What makes a helical minibinder better against a bacterial lysozyme inhibitor?

Target, membrane-bound lysozyme-inhibitor of c-type lysozyme from Alphaproteobacteria (possibly one domain of it): MRKAGILAIFGALMPLSAAGDVASASARAQQRDFDASMVVRCAQNPGETLVPCEASVARVPPTAAVVVRFPSGFARTLTFSAGDFLRGNATMSGVGRDTDWRLEGGTYHVRVDDQRFEIPEALVTGD
Starting binder, an 88-residue minibinder: QRRRRRLRRQFRQALRQFRRIDRFLERFIQRARRRGRRRTQKYRDARDVQRDLRFSLRRYENDPNPENAELFIEDANGFRQEYDYFTQ

This is the structural model for those sequences.
Amino acid sequence: MRKAGILAIFGALMPLSAAGDVASASARAQQRDFDASMVVRCAQNPGETLVPCEASVARVPPTAAVVVRFPSGFARTLTFSAGDFLRGNATMSGVGRDTDWRLEGGTYHVRVDDQRFEIPEALVTGD
Amino acid sequence: QRRRRRLRRQFRQALRQFRRIDRFLERFIQRARRRGRRRTQKYRDARDVQRDLRFSLRRYENDPNPENAELFIEDANGFRQEYDYFTQ
């Protein structure tokens, strides 16, 4: 019972397939192969007010890679899977780095270190 | 077997690209220092990118597994979107 139940649960809930889809969505974004673009709100540095930023998305459902370009021209990639925020891109890739997120009122509020982003859920899902 | 060989090849390519990126960023940072441009956004971003890429490689070196290798490959390949920012 213990071994069979554990194996069945892990097999049915294994996130590795979703993680592989994230790598595919990230690869599309790296090639600038985007499905949609819109203006979102973001802040690049601590203490800055949220401002308009360009966001573009590459989706490989249930995953999405959202590239957000700050007004400076610098860009970050945020990855999502099955409704969850997973991580920032290479330059934010310290997975043990300080992140926080919530989905509220149809908007993802994401912080990666000192950078903050408000990403509409519809951009992530394509709805 | 076949997947492992592909991953090893991709990792070696990413490592070569990382070395080029790291040298480029080091030159950028040192040039900015000589020109008194330490307070610019591009200087801060170059420092951040270099630090984060070096961390991604060190994470793999400290715990060499396929997941950490894939993260490093993703991180090194992602620099293409940032390169134009630093060259303008």
């Amino acid at each position: 019972m213990r071994k069979a139940g554990i194996l069945a649960i892990f097999g049915a809930l294994m996130p590795l397939s979703a993680a592989g889809d994230v790598a595919s969505a990230s690869a599309r974004a790296q090639q600038r192969d985007f499905d949609a673009s819109m203006v979102v709100r973001c802040a690049q540095n601590p203490g800055e007010t949220l401002v308009p930023c360009e966001a573009s998305v590459a989706r490989v459902p249930p995953t999405a890679a959202v590239v957000v370009r700050f007004p400076s021209g610098f860009a970050r990639t945020l990855t999502f899977s099955a409704g969850d925020f997973l991580r920032g891109n290479a330059t934010m890739s310290g997975v043990g780095r300080d992140t926080d997120w919530r989905l509220e009122g149809g908007t993802y509020h994401v912080r990666v270190d000192d950078q903050r982003f408000e990403i509409p859920e519809a951009l992530v899902t394509g709805d | 077997q076949r997947r492992r060989r592909r991953l090893r090849r991709q990792f070696r390519q990413a490592l070569r690209q990382f070395r080029r990126i790291d040298r480029f960023l080091e030159r950028f940072i040192q040039r900015a220092r000589r020109r008194g441009r330490r307070r610019t956004q591009k200087y801060r971003d170059a420092r951040d990118v270099q630090r984060d890429l070096r961390f991604s490689l060190r994470r793999y070196e400290n715990d060499p597994n396929p997941e950490n290798a894939e993260l490093f490959i993703e991180d090194a390949n992602g620099f293409r979107q940032e390169y134009d920012y630093f060259t303008q």

Proteins of this family protect bacteria by blocking lysozyme, an enzyme that breaks down the cell wall. The site has three parts: a helical stretch from Leu16 to Gln31 with several alanines, a strand region centred on Phe74 with Arg76 and Arg87 nearby, and loops that include Gln44, Asn45 and the run from Asn89 to Gly94. The binder meets it with two helices, which I'll call helix 2 (contacts from about residue 41 to 59) and helix 3 (about 67 to 86). Everything here, structures and binding changes alike, is computed by a model that judges predicted interfaces; none of it is measured. Each candidate below is compared with the parent, meaning the best design so far, and the first parent is the starting binder.

The first candidate carries Gln41 to Tyr, at the start of helix 2. In the parent, Gln41 lies against the target's Gln44 and hydrogen-bonds to its Asn45. Predicted binding is reduced, so the parent stays. Tyr41 still rests on Asn45 but the hydrogen bond is gone, and the pose moves enough that the binder's Glu82 loses its salt bridge with target Arg76. A likely reason is that tyrosine is bulkier than glutamine and lacks its amide, which suits this polar loop.

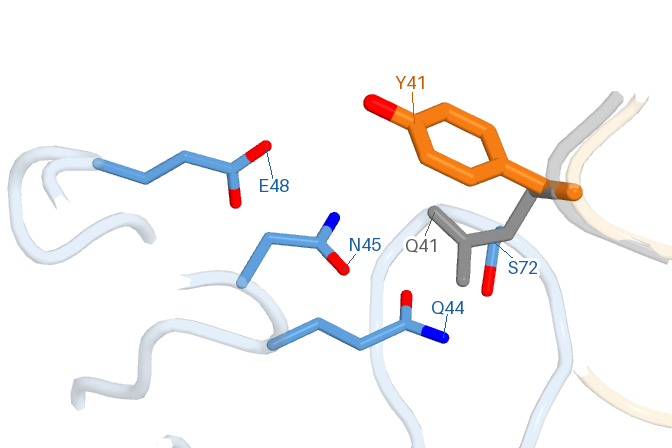
Gln41 to Tyr, with the old side chain in gray, the new one in orange and target residues Gln44, Asn45, Glu48 and Ser72 in blue. These views use one predicted model apiece and draw its polar contacts as dashes; a bond that most other predictions lack is treated as absent in the text.

Next come four substitutions at once: Asp52 to Tyr, Arg59 to Ile, Glu74 to Gln and Gly78 to Leu. Asp52 packs against target Thr91. Glu74 contacts Ser26 and forms a salt bridge with Arg87, while Gly78 only grazes Gln30 and Arg59 has no steady contact. The calculation strongly disfavors the set, and the parent is kept. The model finds no pose it trusts, so there are no new contacts to interpret. Losing the negative charge that faces Arg87 may contribute, but the four changes can't be separated.

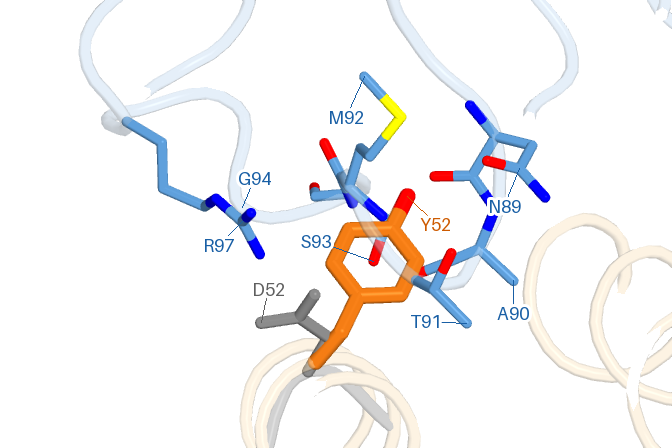
Asp52 to Tyr laid onto the parent's pose, near target residues Asn89 to Gly94 and Arg97.

The next candidate has one substitution, Tyr85 to Gln, near the end of helix 3. Tyr85 packs over the target's Ser72, Gly73 and Phe74. Predicted binding is strongly reduced, and the parent doesn't change. No reliable placement comes out for the variant. Glutamine is polar and has no aromatic ring, so it is probably a poor partner for Phe74.

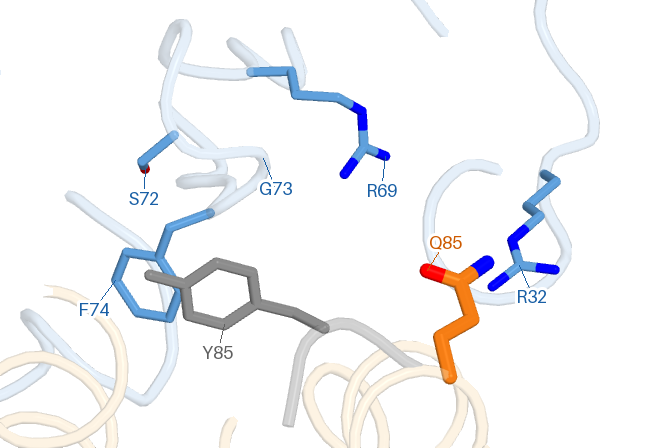
Tyr85 to Gln laid onto the parent's pose, with target residues Arg32, Arg69, Ser72, Gly73 and Phe74.

Another group of four follows: Arg44 to Ser, Asp45 to Tyr, Asp75 to Asn and Glu82 to Met. Arg44 has only a marginal contact with target Asn45. Asp45 hydrogen-bonds to Gln44 and packs on Phe74, Asp75 hydrogen-bonds to the backbone of Ala90, and Glu82 touches Phe74, pairs with Arg76 and hydrogen-bonds to Asn89. This candidate is heavily disfavored by the calculation, leaving the parent in place. Again the predicted complex is too uncertain to read. The set removes two negative charges and neutralizes a third near a site with several arginines, which may matter, though no single change can be blamed.

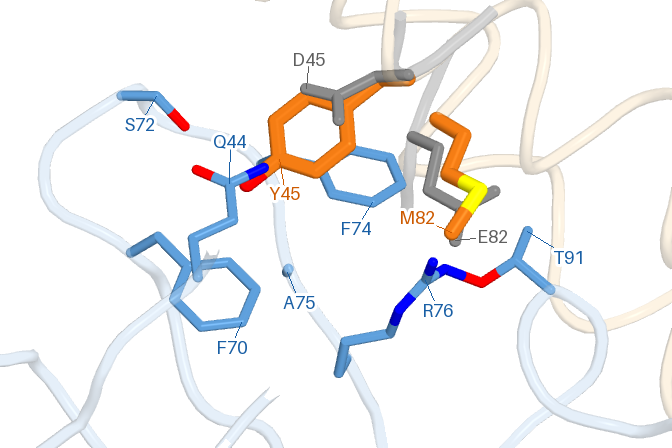
Glu82 to Met and Asp45 to Tyr laid onto the parent's pose, with target residues Gln44, Phe70, Ser72, Phe74, Ala75, Arg76 and Thr91.

Position 85 comes up again, this time as Tyr85 to Ile, replacing the same packing on Ser72, Gly73 and Phe74. Predicted binding drops sharply and the parent remains. As with glutamine, the model can't place the variant with confidence. Isoleucine is greasy, so the likely lesson is that hydrophobicity alone doesn't replace the larger aromatic ring.

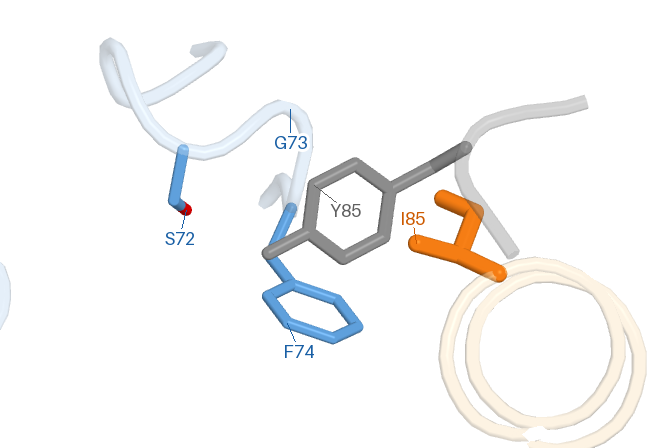
Tyr85 to Ile beside target residues Ser72, Gly73 and Phe74.

Asp75 to Thr is tried alone next. Asp75, in helix 3, hydrogen-bonds to the backbone of target Ala90. Predicted binding is essentially unchanged, so the parent carries on. Thr75 makes only faint contact with Ala90 and Thr91, the pose shifts, and other contacts disappear, including the salt bridge from the binder's Glu82 to Arg76. The contacts alone would suggest a loss, and they don't explain why the result is level.

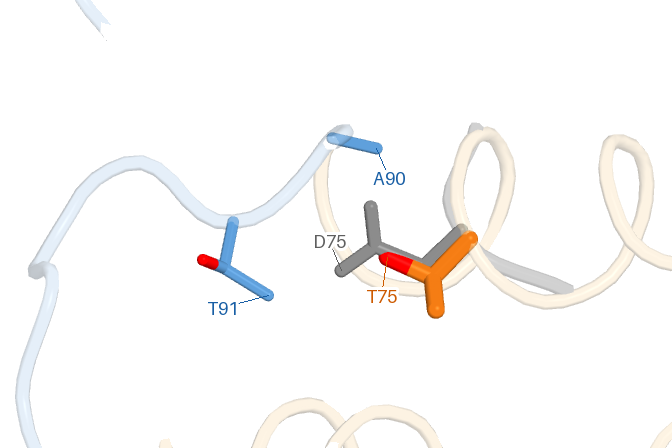
Asp75 to Thr, with the old binder laid onto the new pose, near target residues Ala90 and Thr91.

The following candidate pairs two helix 3 substitutions, Glu74 to Val and Glu82 to Tyr. Glu74 contacts Ser26 and bridges to Arg87; Glu82 packs on Phe74, bridges to Arg76 and hydrogen-bonds to Asn89. Predicted binding is improved, and this candidate becomes the new parent. Val74 now packs on target Ala23 and Ser26, and Tyr82 lies against Phe74 and Ala75 while hydrogen-bonding to Ala75's backbone. The pose shifts, and the binder's Asp48 picks up salt bridges with Arg76 and Arg97. Two less polar side chains against small or aromatic neighbors is a plausible reason, but the pair shares the credit.

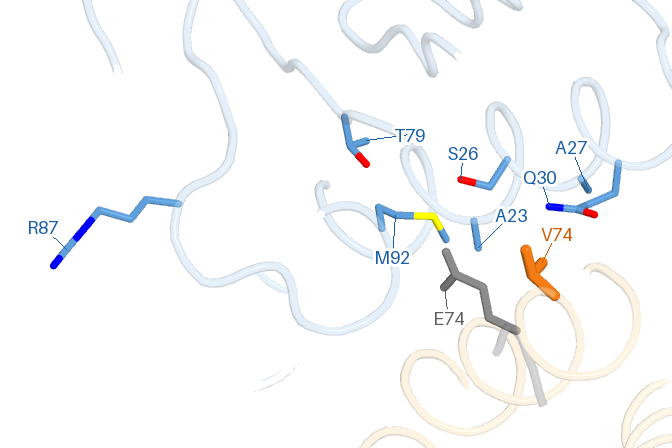
Glu74 to Val with target residues Ala23, Ser26, Ala27, Gln30, Thr79, Arg87 and Met92.

On that parent, Ser56 to His is combined with Asp75 to Thr. Ser56 has a slight contact with Thr91, and Asp75 now packs on Thr91. Predicted binding is reduced, and the parent holds. His56 reaches target Val95, while Thr75 has no steady partner and the pose moves. The lost contact at 75 may be part of it, but the two substitutions can't be told apart.

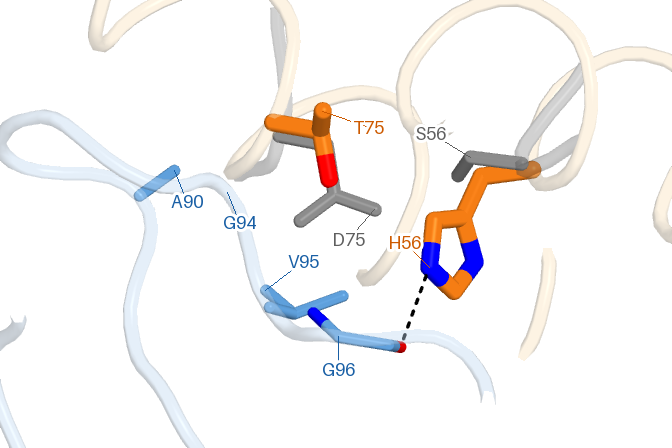
Asp75 to Thr and Ser56 to His, with the old binder laid onto the new pose, near target residues Ala90, Gly94, Val95 and Gly96.

Four substitutions arrive together again: Asp52 to Glu, Gly78 to Ser, Tyr82 to Ile and Tyr85 to Asn. In this parent Asp52 bridges to Arg76 and Arg97, Gly78 is at the edge of Gln30, Tyr82 packs on Phe74 and Ala75, and Tyr85 covers Gly73 and Phe74. The calculation strongly disfavors the combination, so the parent is retained. No dependable pose emerges. Two aromatic rings near Phe74 are removed at once, which is a reasonable suspect, though not an isolated one.

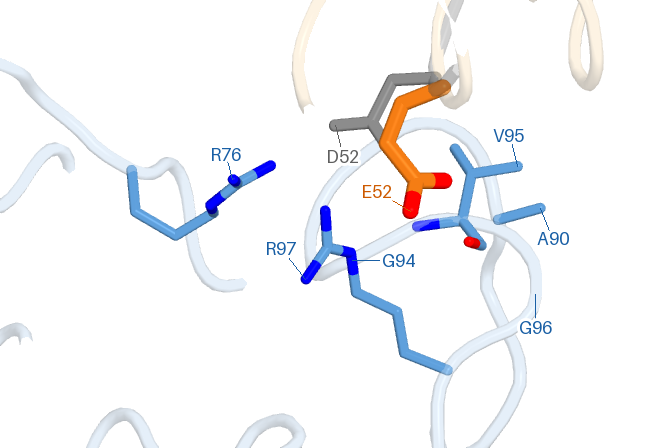
Asp52 to Glu laid onto the parent's pose, with target residues Arg76, Ala90, Gly94, Val95, Gly96 and Arg97.

Asp48 to Asn tests a charge in helix 2. Asp48 forms salt bridges with target Arg76 and Arg97. The outcome is level, with predicted binding about the same, and the parent is not replaced. Asn48 keeps only a weak touch on Arg97, yet the pose adjusts and contacts appear elsewhere, such as the binder's Leu71 on Ala19. The inference is that the two salt bridges add little overall, or that the new contacts make up for them.

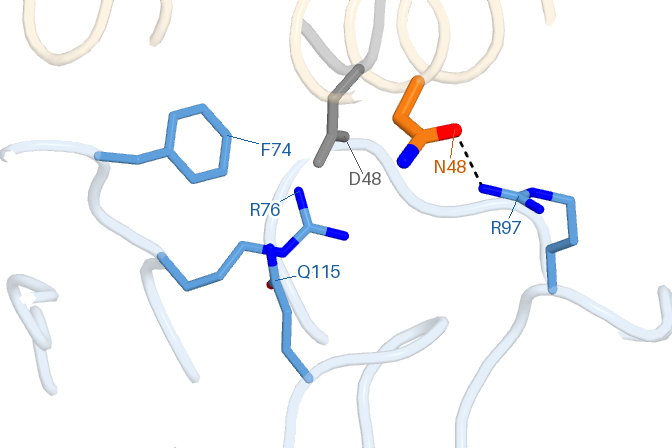
Asp48 to Asn with target residues Phe74, Arg76, Arg97 and Gln115.

Leu71 to Ile is a small change in helix 3, where Leu71 packs on Thr91 in this parent. Predicted binding is reduced, and the parent stands. Ile71 barely meets Asn89, and the pose shifts. The two side chains are equally greasy and similar in size, so the difference in shape is the likelier cause.

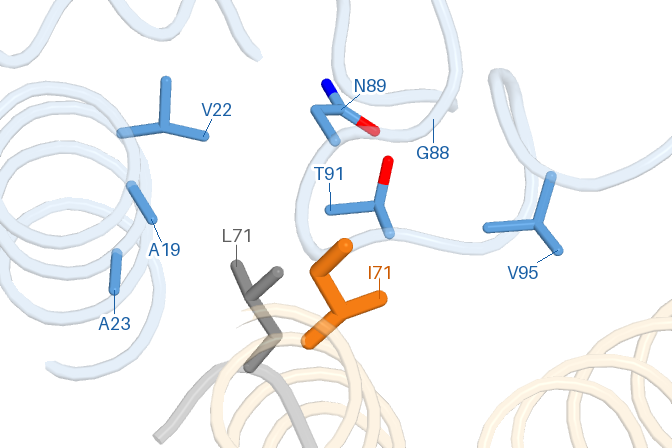
Leu71 to Ile with target residues Ala19, Val22, Ala23, Gly88, Asn89, Thr91 and Val95.

Position 48 returns with Asp48 to Leu, which gives up the same salt bridges to Arg76 and Arg97. Predicted binding is greatly improved, and this candidate becomes the parent. Leu48 packs on target Phe74, and after a shift in pose the binder's Phe55 packs on Met92. Hydrophobic contact with Phe74 seems worth more here than the charge pairs, which agrees with the level result for asparagine.

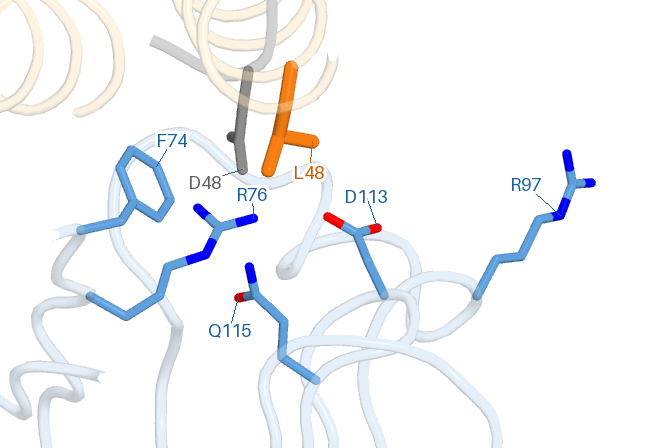
Asp48 to Leu with target residues Phe74, Arg76, Arg97, Asp113 and Gln115.

Two helix 3 substitutions come next, Leu71 to Gln and Gln81 to Leu. Leu71 packs on Arg87 in the current parent, and Gln81 has only loose contacts around Val67, Ala75, Thr77 and Asn89. Predicted binding is reduced, and the parent is unchanged. Gln71 moves to Met92 and Leu81 packs on Val67, but the binder's Asp75 loses its salt bridge with Arg87. Leu81 gains a sensible hydrophobic partner, so the trouble may lie with Gln71, although the pair doesn't prove it.

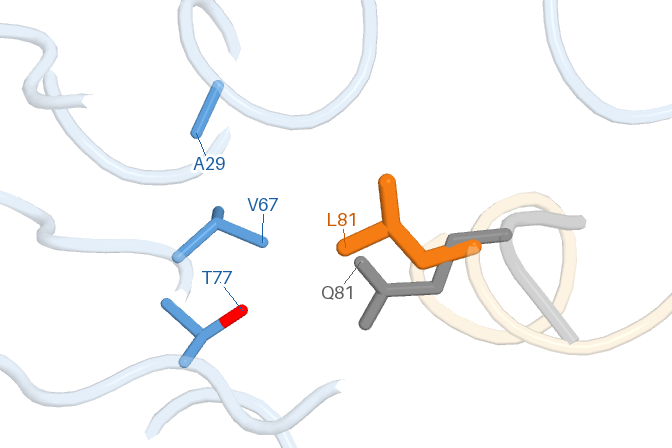
Gln81 to Leu, with the old binder laid onto the new pose, near target residues Ala29, Val67 and Thr77.

Now a set of four: Asp52 to Ser, Glu70 to Gln, Gln81 to Leu and Tyr82 to Asn. Asp52 bridges to Arg76 but sits near the like-charged Asp113. Glu70 is close to another acid, Asp21. Gln81 is loosely placed, and Tyr82 packs on Phe74 and Ala75 and hydrogen-bonds to Asn89 and Ala75's backbone. Predicted binding is improved, and the set becomes the new parent. Ser52 hydrogen-bonds to the backbone of Ala90, Thr91 and Met92; Gln70 packs on Ala19 and Ala23; Leu81 packs on Gln30 and Val67; Asn82 keeps its contacts with Phe74 and Ala75. Relief from two like-charge clashes is a plausible contribution, but the gain belongs to the group.

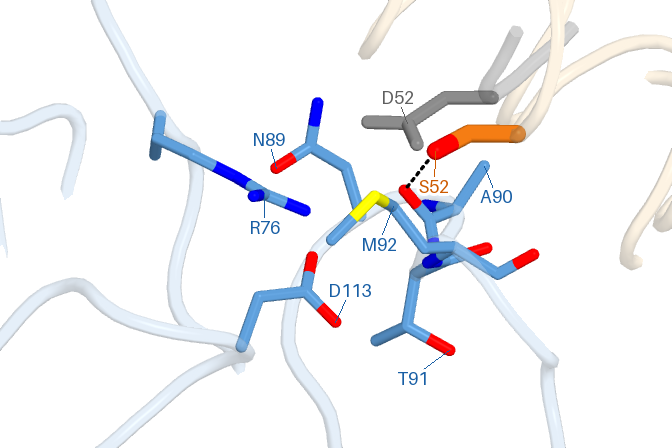
Asp52 to Ser with target residues Arg76, Asn89, Ala90, Thr91, Met92 and Asp113.

The next candidate puts acids back: Leu48 to Asp, Ser52 to Asp and Gln70 to Glu, along with Asn82 to Gln. The parent residues are those just described, with Leu48 now packing on both Phe74 and Met92. Predicted binding is reduced, and the parent stays. Asp48 and Asp52 both bridge to Arg76 and Arg97, but Ser52's backbone hydrogen bonds are gone and Glu70 hardly meets Gly20. Gln82 keeps the contacts of Asn82. It seems the added charge pairs don't repay the lost packing and hydrogen bonds.

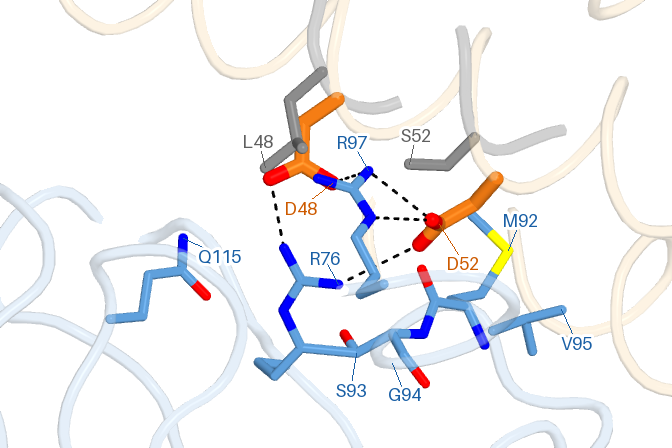
Ser52 to Asp and Leu48 to Asp with target residues Arg76, Met92, Ser93, Gly94, Val95, Arg97 and Gln115.

Then Ser52 to Tyr, Phe55 to Gln, Glu67 to Leu and Tyr85 to Leu are combined. Phe55 packs on Ser93 and Gly94, Glu67 on Leu16 and Ala19, and Tyr85 on Ser72, Gly73 and Phe74. The set is strongly disfavored by the calculation, and the parent persists. Tyr52 turns to Arg76 and Asp113, Gln55 has no steady contact, Leu67 only brushes Ala19, and Leu85 keeps Gly73 and Phe74 but not Ser72. Contact is lost at several places, so the blame is shared.

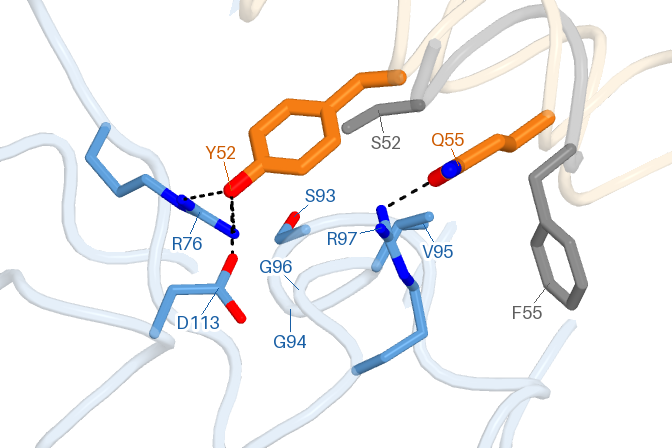
Ser52 to Tyr and Phe55 to Gln with target residues Arg76, Ser93, Gly94, Val95, Gly96, Arg97 and Asp113.

One more group has Leu53 to Asp, Arg59 to Gln, Glu67 to Arg and Tyr85 to Asn. Leu53 lightly touches Ala90, Arg59 sits near the like-charged Arg87, and Glu67 and Tyr85 make the contacts given above. Predicted binding is strongly reduced, and the parent is kept. The model offers no pose worth reading. Losing the ring at 85 fits the earlier results there, but the other three changes may also count.

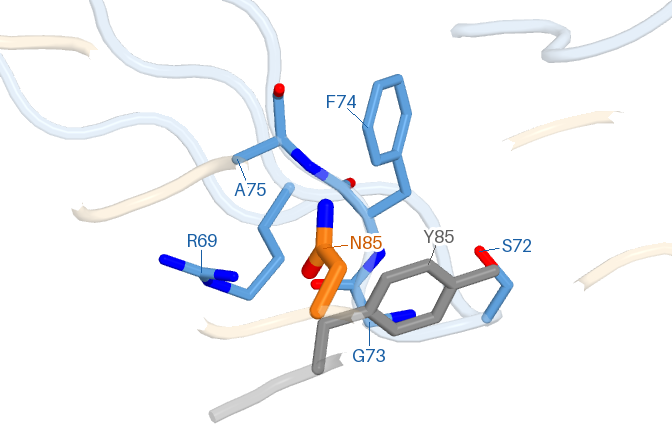
Tyr85 to Asn laid onto the parent's pose, with target residues Arg69, Ser72, Gly73, Phe74 and Ala75.

That leaves the candidate with Ser52, Gln70, Leu81 and Asn82 as the overall best. It also carries Val74 and Leu48 from earlier parents, and its predicted binding is far better than that of the starting binder.

Best design: QRRRRRLRRQFRQALRQFRRIDRFLERFIQRARRRGRRRTQKYRDARLVQRSLRFSLRRYENDPNPENAQLFIVDANGFRLNYDYFTQ

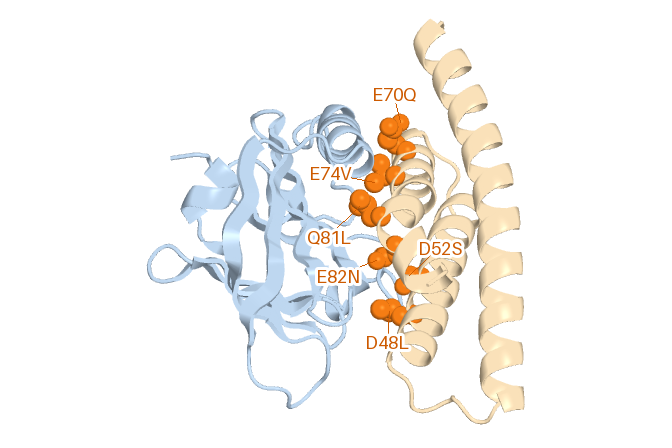
The whole complex, with the target in pale blue, the binder in pale orange and the side chains that differ from the start as orange spheres.

So what does this target want? Above all, the predictions favor covering Phe74. Tyr85 is the clearest anchor: glutamine and isoleucine each fail there alone, and leucine and asparagine appear only in strongly disfavored groups, so keep a tyrosine. At 48, a greasy leucine is favored over aspartate, and asparagine is no better than aspartate. Position 82 is more forgiving, since tyrosine and asparagine both appear in improved designs, always with other changes.

Around the Asn89 to Gly94 loop, a small polar side chain at 52 looks best. Serine arrived in a group, but groups placing tyrosine, glutamate or aspartate there all did worse than their parents. Phe55 packs on this loop and is worth keeping, though its only replacement came in company. Leu71 should stay leucine: isoleucine alone is worse, and glutamine is worse alongside another change. Asp75 is less strict, as threonine alone was neutral in the starting design.

Against the alanine-rich helix, the predictions lean toward valine at 74 and uncharged glutamine at 70, both seen only in combination. Leucine at 81 appears in one weaker and one stronger candidate, so its value depends on its surroundings. At the Gln44 and Asn45 loop, Gln41 is preferred to tyrosine.

The main thing to avoid is trading good packing for salt bridges. The arginines here invite acidic side chains, yet at position 48 giving up that pairing for contact with Phe74 is what the calculation rewards.